The target is the sulfurtransferase TusA from Micrococcales.

Target sequence: MSTPGACGASDGGSTGRSPTGEPSVVEESSVEESPTTVDARGARCPMPVIMVARAAASLPGGSLVTLIATDPAARHDVPAWARIRGHVVVDDSPAPSRPDEVRITVRLSEHG

Starting nanobody, numbered sequentially along the chain: EVQLVESGGGLVRAGGSLRLSCAASLRFDPDNFIVVGWFRQDPGKEREFVAAIIVNVDSTSYPDSVKGRFTISKDNARNAVYLQMNNLKPEDTAVYYCAVFVEYSDSRELYEYWGQGTQVTVSS

Here is the predicted structure of the unmutated complex.
């Protein structure tokens, strides 16, 4: 029975711990960056969707947030989250060089 | 001020079963985004993901280490989530924690709540 959201059912038991995330050591107030990227590689569901939801909380409406994940369940979970919250998935195509990675970009709803 | 109460832990022989319960004071309102997870922690190790359910859509997930042995389920009437653990092994010995992640319909804040944990001990 291929039921929805079966984490760990996908082929390819990749080790999830990619390079350590680099904490921000220096803050430069004069530089504003592009849309936020949430690196959830190695995290299993539900953590990727939780991580993107948490990042979204600190961003203004209309912002773009891109999730990068290796757990295929994120492909289902993140759009489900976006639908419930009124956000819009604007891109879910994987990078050509990393076809096994889930890459989803969401535009956050305006204030409610 | 969401309260989570875990129960159902205990001592069981290898091969046995336990059913953990997580009762939440939070109503599982379909207008909110709600994830309930079970995590465990062995002494001296980091907390490990065990099972989760996205309550809104009944999407469930498990790591390979518990595949086919553990099942997470929910009971909307009781605002409770269960973890059925079958074919338990000594390696499953740990403190098991319930966690709730909720995004309320009128906020983009993600709230995170944890229970106090329930001990599961599997003897060989």

Every structure and binding outcome here is a computed prediction, with no experiment behind it.

## Round 1: V35G

How does the V35G variant bind compared with the running best, for now the starting design? It is predicted to bind more weakly.

The binder's V35, in CDR1, rests against the target's P46 and I50. Glycine has no side chain to offer them, which probably leaves a hydrophobic gap. The binder shifts, rearranging its backbone hydrogen bonds to the target's R85 and losing contacts with the target's D77.

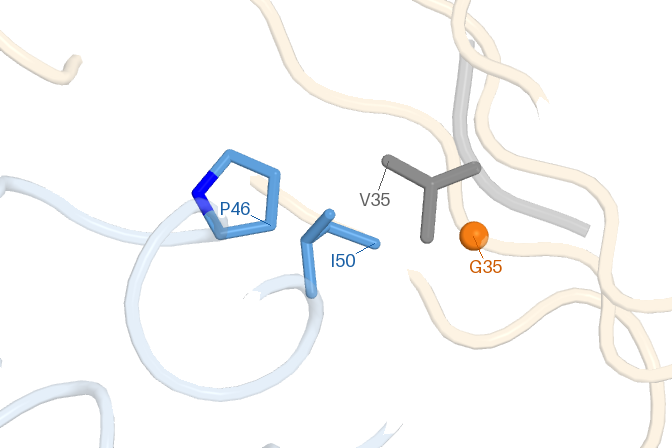
V35G beside the target's P46 and I50, with the old side chain in gray, the new in orange and target residues in blue. Only one of the repeated predictions is pictured each time, with dashes for its possible hydrogen bonds; a bond that most other predictions lack is treated as absent in the text.

## Round 2: F33D

Which better describes the F33D variant, a stronger binder than the running best or a weaker one? A far weaker one, the prediction says.

The binder's F33, also in CDR1, lays its ring against the target's V49, W81 and I84. With aspartate there, no reliable bound arrangement emerges. A small, charged side chain is likely a poor partner for so greasy a patch.

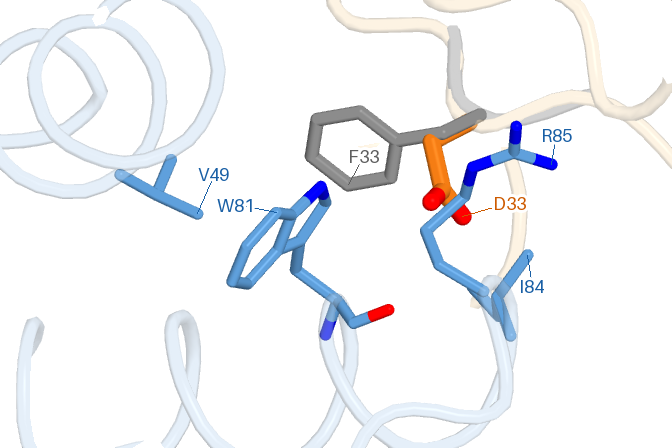
F33D, overlaid on the earlier pose, with the target's V49, W81, I84 and R85.

## Round 3: F33N

Is F33N an upgrade over the running best? No, it's a large predicted downgrade.

Asparagine is about the size of aspartate but neutral, and again the binder finds no convincing placement. Charge therefore seems not to be the whole problem. Neither short, polar residue can cover the target's V49, W81 and I84 as phenylalanine does.

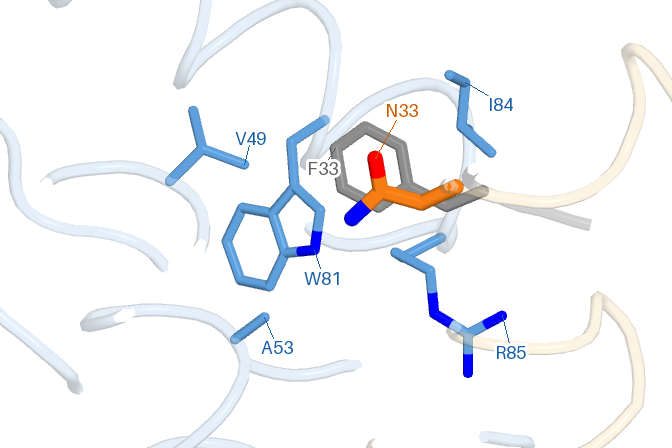
F33N with the target's V49, A53, W81, I84 and R85.

## Round 4: E103W

How does E103W compare with the running best? Modelled binding is weaker.

In CDR3, the binder's E103 hydrogen-bonds to the target's W81 and lies along R85, forming a salt bridge with it. Tryptophan touches the target's I50, A53 and R85 and makes a backbone hydrogen bond to R85, but gives up the original polar contacts. The added bulk apparently can't replace a slimmer side chain that bonds to W81.

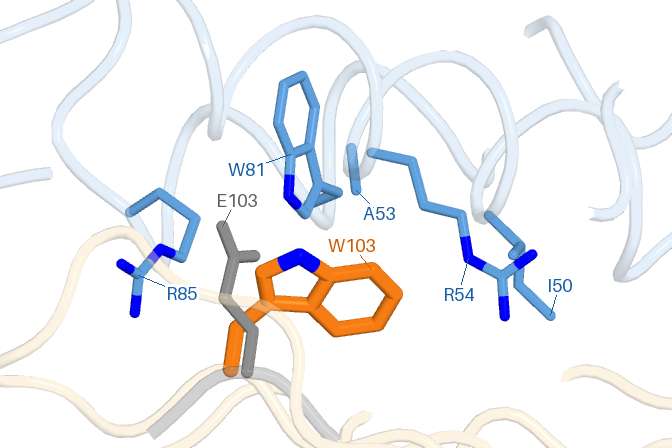
E103W among the target's I50, A53, R54, W81 and R85.

## Round 5: Y104H

Is the Y104H variant a stronger binder than the running best, or a weaker one? Neither; it is predicted to bind about equally.

This CDR3 residue reaches the target's R85 through a backbone hydrogen bond, which histidine preserves. Since the backbone makes the contact, swapping rings plausibly matters little. Y104 stays.

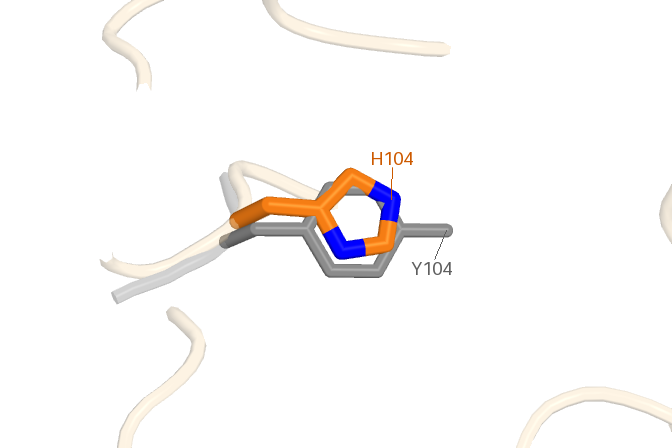
Y104H, with no target residue near enough to be drawn.

## Round 6: I54R

Does I54R improve on the running best? No, it's a computed downgrade.

The binder's I54, in CDR2, leans on the target's D77. Arginine keeps that contact and adds a salt bridge, while the binder's R108 picks up the target's G112. However, the binder's S59 loses its hydrogen bond to D77. The new charge pair may not repay that loss and the cost of pinning down a long, flexible side chain.

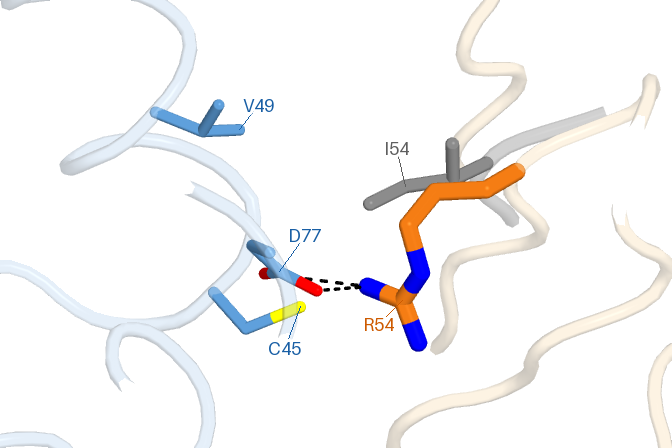
I54R near the target's C45, V49 and D77.

## Round 7: E103R

How does the E103R variant bind relative to the running best? Far more weakly, according to the model.

Glutamate at this CDR3 position pairs with the target's R85 and bonds to W81. Reversing the charge leaves no trustworthy pose to inspect. Repulsion is a reasonable guess, since arginine would bring a positive charge up against R85.

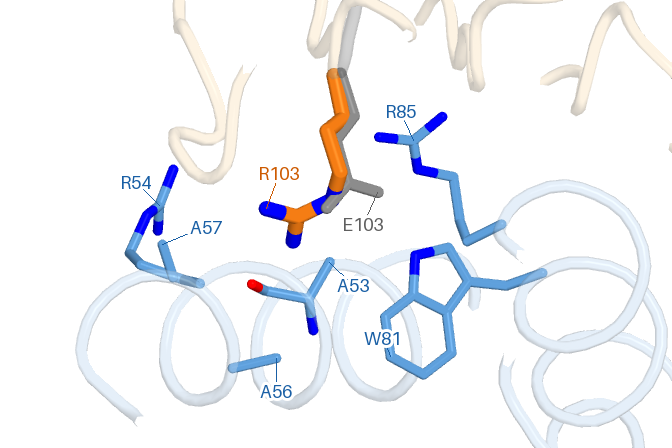
E103R, overlaid on the earlier pose, with the target's A53, R54, A56, A57, W81 and R85.

## Round 8: S105T

Does S105T make a stronger binder than the running best, or a weaker one? Neither; predicted binding is about the same.

The binder's S105, in CDR3, only grazes the target's R85, and so does threonine, although the pose moves. The extra methyl group seems to have little to grip, and serine stays.

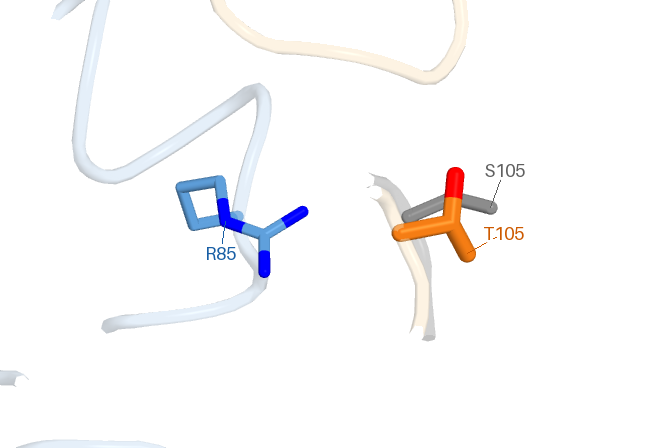
S105T beside the target's R85.

## Round 9: T60S

Is T60S an upgrade over the running best? No, the prediction makes it a sideways move.

Neither threonine nor serine at this CDR2 position keeps in steady touch with the target. Trimming a methyl group outside the interface would be expected to change little, and T60 remains.

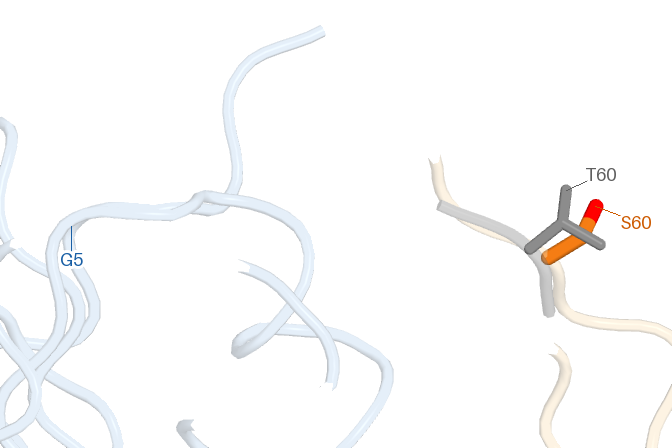
T60S with the target's G5.

## Round 10: F33Q

How does F33Q fare against the running best? It is predicted to bind more weakly.

Glutamine in this CDR1 position still reaches the target's W81 and I84 but loses V49, while the binder's I54 gains contact with the target's C45. The setback is smaller than with aspartate or asparagine, perhaps because the longer side chain covers part of the surface that phenylalanine fills.

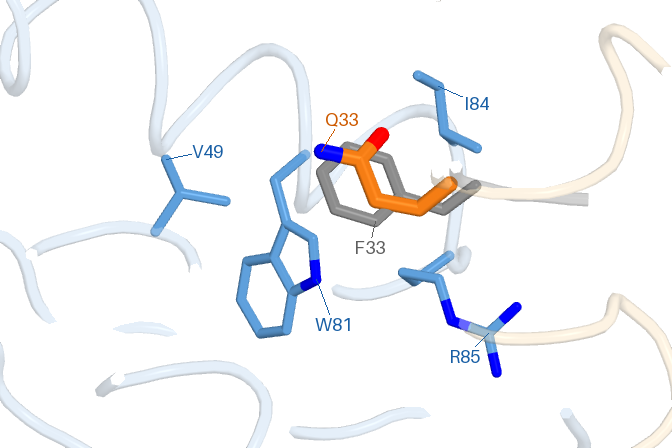
F33Q against the target's V49, W81, I84 and R85.

## Round 11: F101W

Which describes F101W, a stronger binder than the running best or a weaker one? A stronger one, as modelled.

The binder's F101, in CDR3, sits against the target's I50. Tryptophan's larger ring system spans both I50 and P46, probably burying more of this hydrophobic surface. The pose adjusts, and the binder's R108 now touches the target's G112 and hydrogen-bonds to its backbone. F101W joins the running best.

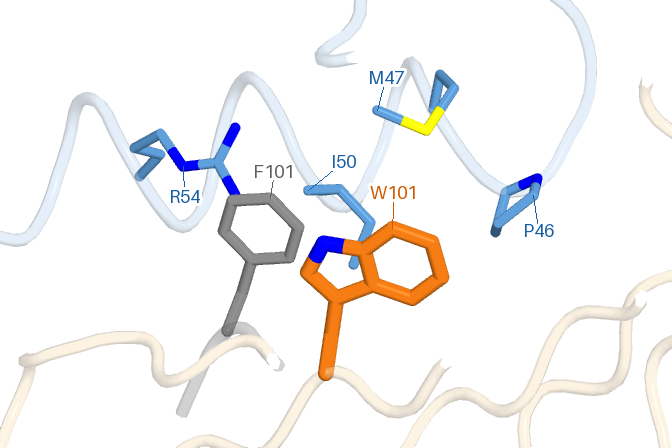
F101W with the target's P46, M47, I50 and R54.

## Round 12: S105K

Is S105K a step up from the running best? No, it's a sideways move in predicted binding.

Where serine skims the target's R85, lysine skims R85 and G112. The pose shifts and the binder's R108 loses its hydrogen bond to G112, with little net effect. This CDR3 position seems too peripheral to matter much, and the edit is dropped.

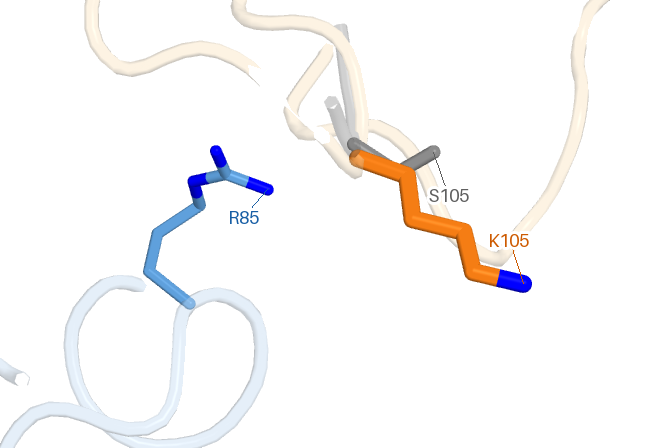
S105K near the target's R85.

## Round 13: L110M

How does the L110M variant bind compared with the running best? It is expected to bind about as well.

The binder's L110, in CDR3, nestles against the target's I50 and R54. Methionine keeps both contacts despite a change in pose, suggesting that a hydrophobic side chain of similar size serves equally well. Leucine stays.

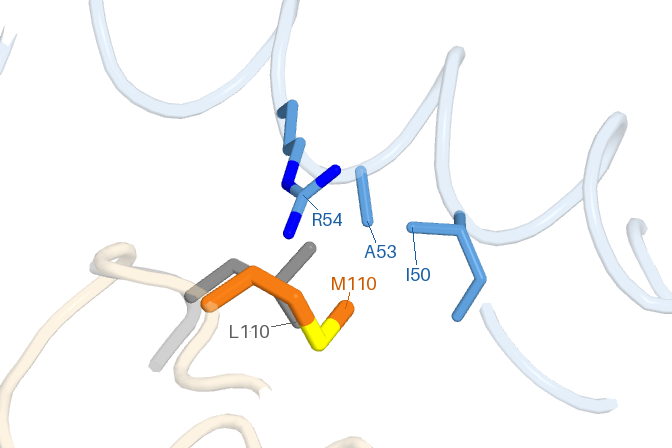
L110M against the target's I50, A53 and R54.

## Round 14: A52K

Is the A52K variant stronger or weaker than the running best? Stronger, by prediction.

The binder's A52, in CDR2, touches the target's P46. Lysine instead runs along the target's C45 and forms a salt bridge with D77. As the pose shifts, the binder's framework residue F39 meets P46, while its S61 loses contact with C45 and its R108 loses the hydrogen bond to G112.

Arginine at binder position 54 also pairs with D77, yet fares worse, so the benefit likely depends on where the charge comes from and what packing accompanies it. A52K is carried forward alongside F101W.

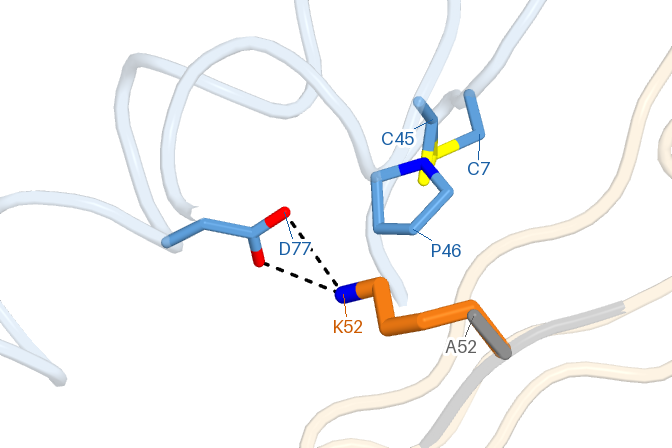
A52K with the target's C7, C45, P46 and D77, the old binder overlaid on the new pose.

## Round 15: L110R

Is L110R an upgrade over the running best? No, it's a steep downgrade in computed binding.

Arginine at this CDR3 position touches the target's R54 and A57, but abandons leucine's contact with I50 and puts a positive charge close to R54. The binder's E103, S107 and R108 also lose hydrogen bonds to the target's W81, R85 and A56, respectively. Repulsion and lost hydrophobic packing probably unsettle the loop, and a new contact between the binder's F33 and the target's A53 doesn't compensate.

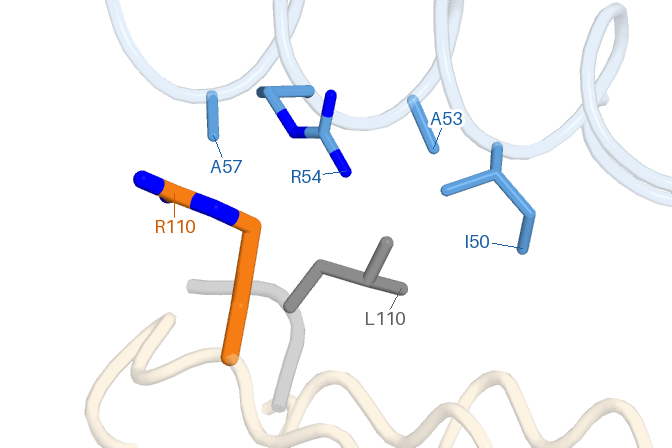
L110R with the target's I50, A53, R54 and A57.

## Round 16: E103Q

How does E103Q compare with the running best? It is predicted to bind more tightly.

Glutamine keeps this CDR3 residue's hydrogen bond to the target's W81 and its packing against R85, but the salt bridge goes. The binder's R108 also loses hydrogen bonds to the backbone of the target's A56 and S109.

The contacts alone don't explain the gain. One possibility is that a neutral amide is easier than a carboxylate to strip of water, while retaining a shape that tryptophan and arginine lack. E103Q joins the running best.

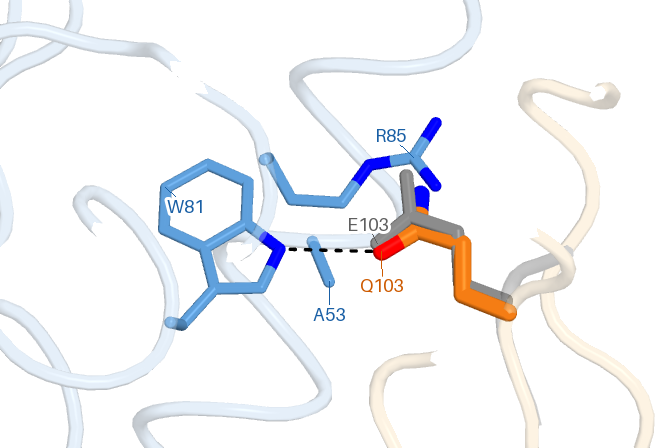
E103Q beside the target's A53, W81 and R85.

## Round 17: W101L

Does W101L give a stronger binder than the running best, or a weaker one? A far weaker one in the model.

Leucine at this CDR3 position holds on to the target's I50 but no longer reaches P46. The pose shifts, parting the binder's V35 from P46 and its L110 from I50. Hydrophobicity alone appears insufficient here: a broad ring may also support the packing of its neighbors.

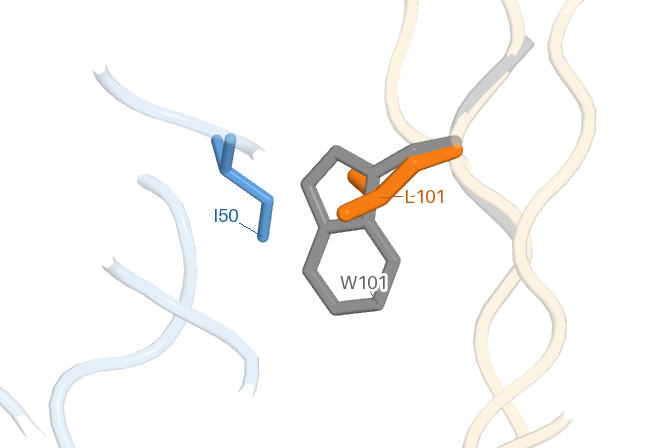
W101L with the target's I50, the old binder overlaid on the new pose.

## Round 18: N56D

Is N56D an improvement on the running best? No, it's predicted to be a sideways move.

The binder's N56, in CDR2, touches the target's I84, and aspartate does the same. Elsewhere, the binder's F49 gains contact with the target's C7. The similar shape seems to be enough regardless of charge, and asparagine stays.

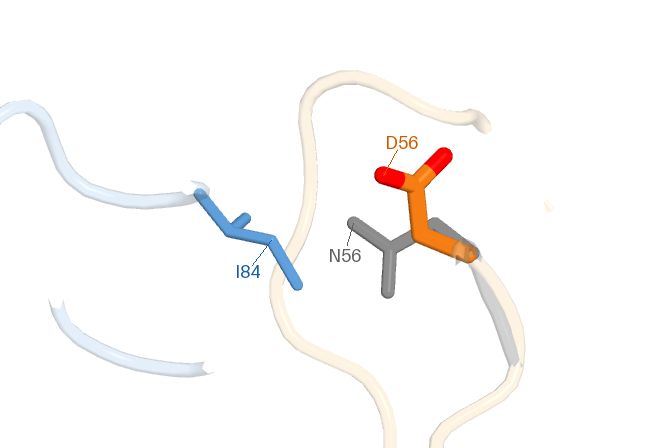
N56D next to the target's I84, the old binder overlaid on the new pose.

## What this target wants

The best design overall carries F101W, A52K and E103Q. It has a confidently modelled interface and is predicted to bind far better than the start.

Final sequence: EVQLVESGGGLVRAGGSLRLSCAASLRFDPDNFIVVGWFRQDPGKEREFVAKIIVNVDSTSYPDSVKGRFTISKDNARNAVYLQMNNLKPEDTAVYYCAVWVQYSDSRELYEYWGQGTQVTVSS

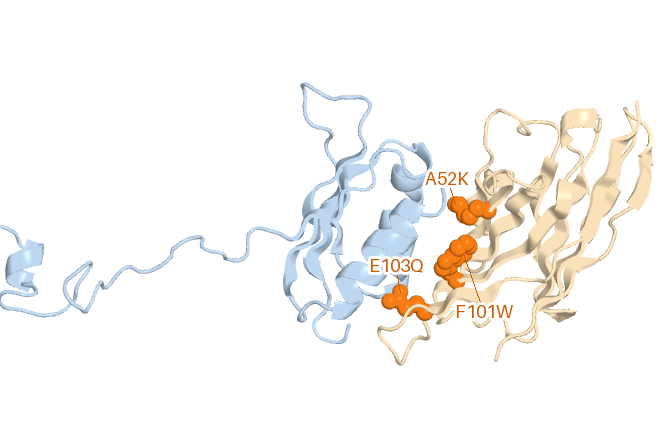
The final complex, with the target in pale blue, the binder in pale orange and the side chains that differ from the start as orange spheres.

The predictions favor thorough coverage of the target's hydrophobic surface. On the binder, that means phenylalanine at 33 against the target's V49, W81 and I84, and valine at 35 with tryptophan at 101 over P46 and I50. Binder position 110 suits leucine or methionine against the target's I50 and R54.

Polar contacts are favored in particular places: lysine at binder position 52 to reach the target's D77, and neutral glutamine at 103 to bond with W81. The binder's Y104 and S107 hold the target's R85 through backbone hydrogen bonds, and its E112 pairs with R54, though these contacts are never tested by removal. Binder positions 56, 60, 104 and 105 tolerate the substitutions tried, without gain.

The predictions argue against polar residues at binder position 33, shrinking 35 or 101, tryptophan at 103, and arginine at 103 or 110, near the target's own arginines. They also favor keeping isoleucine over arginine at binder position 54, where an added salt bridge comes with weaker modelled binding.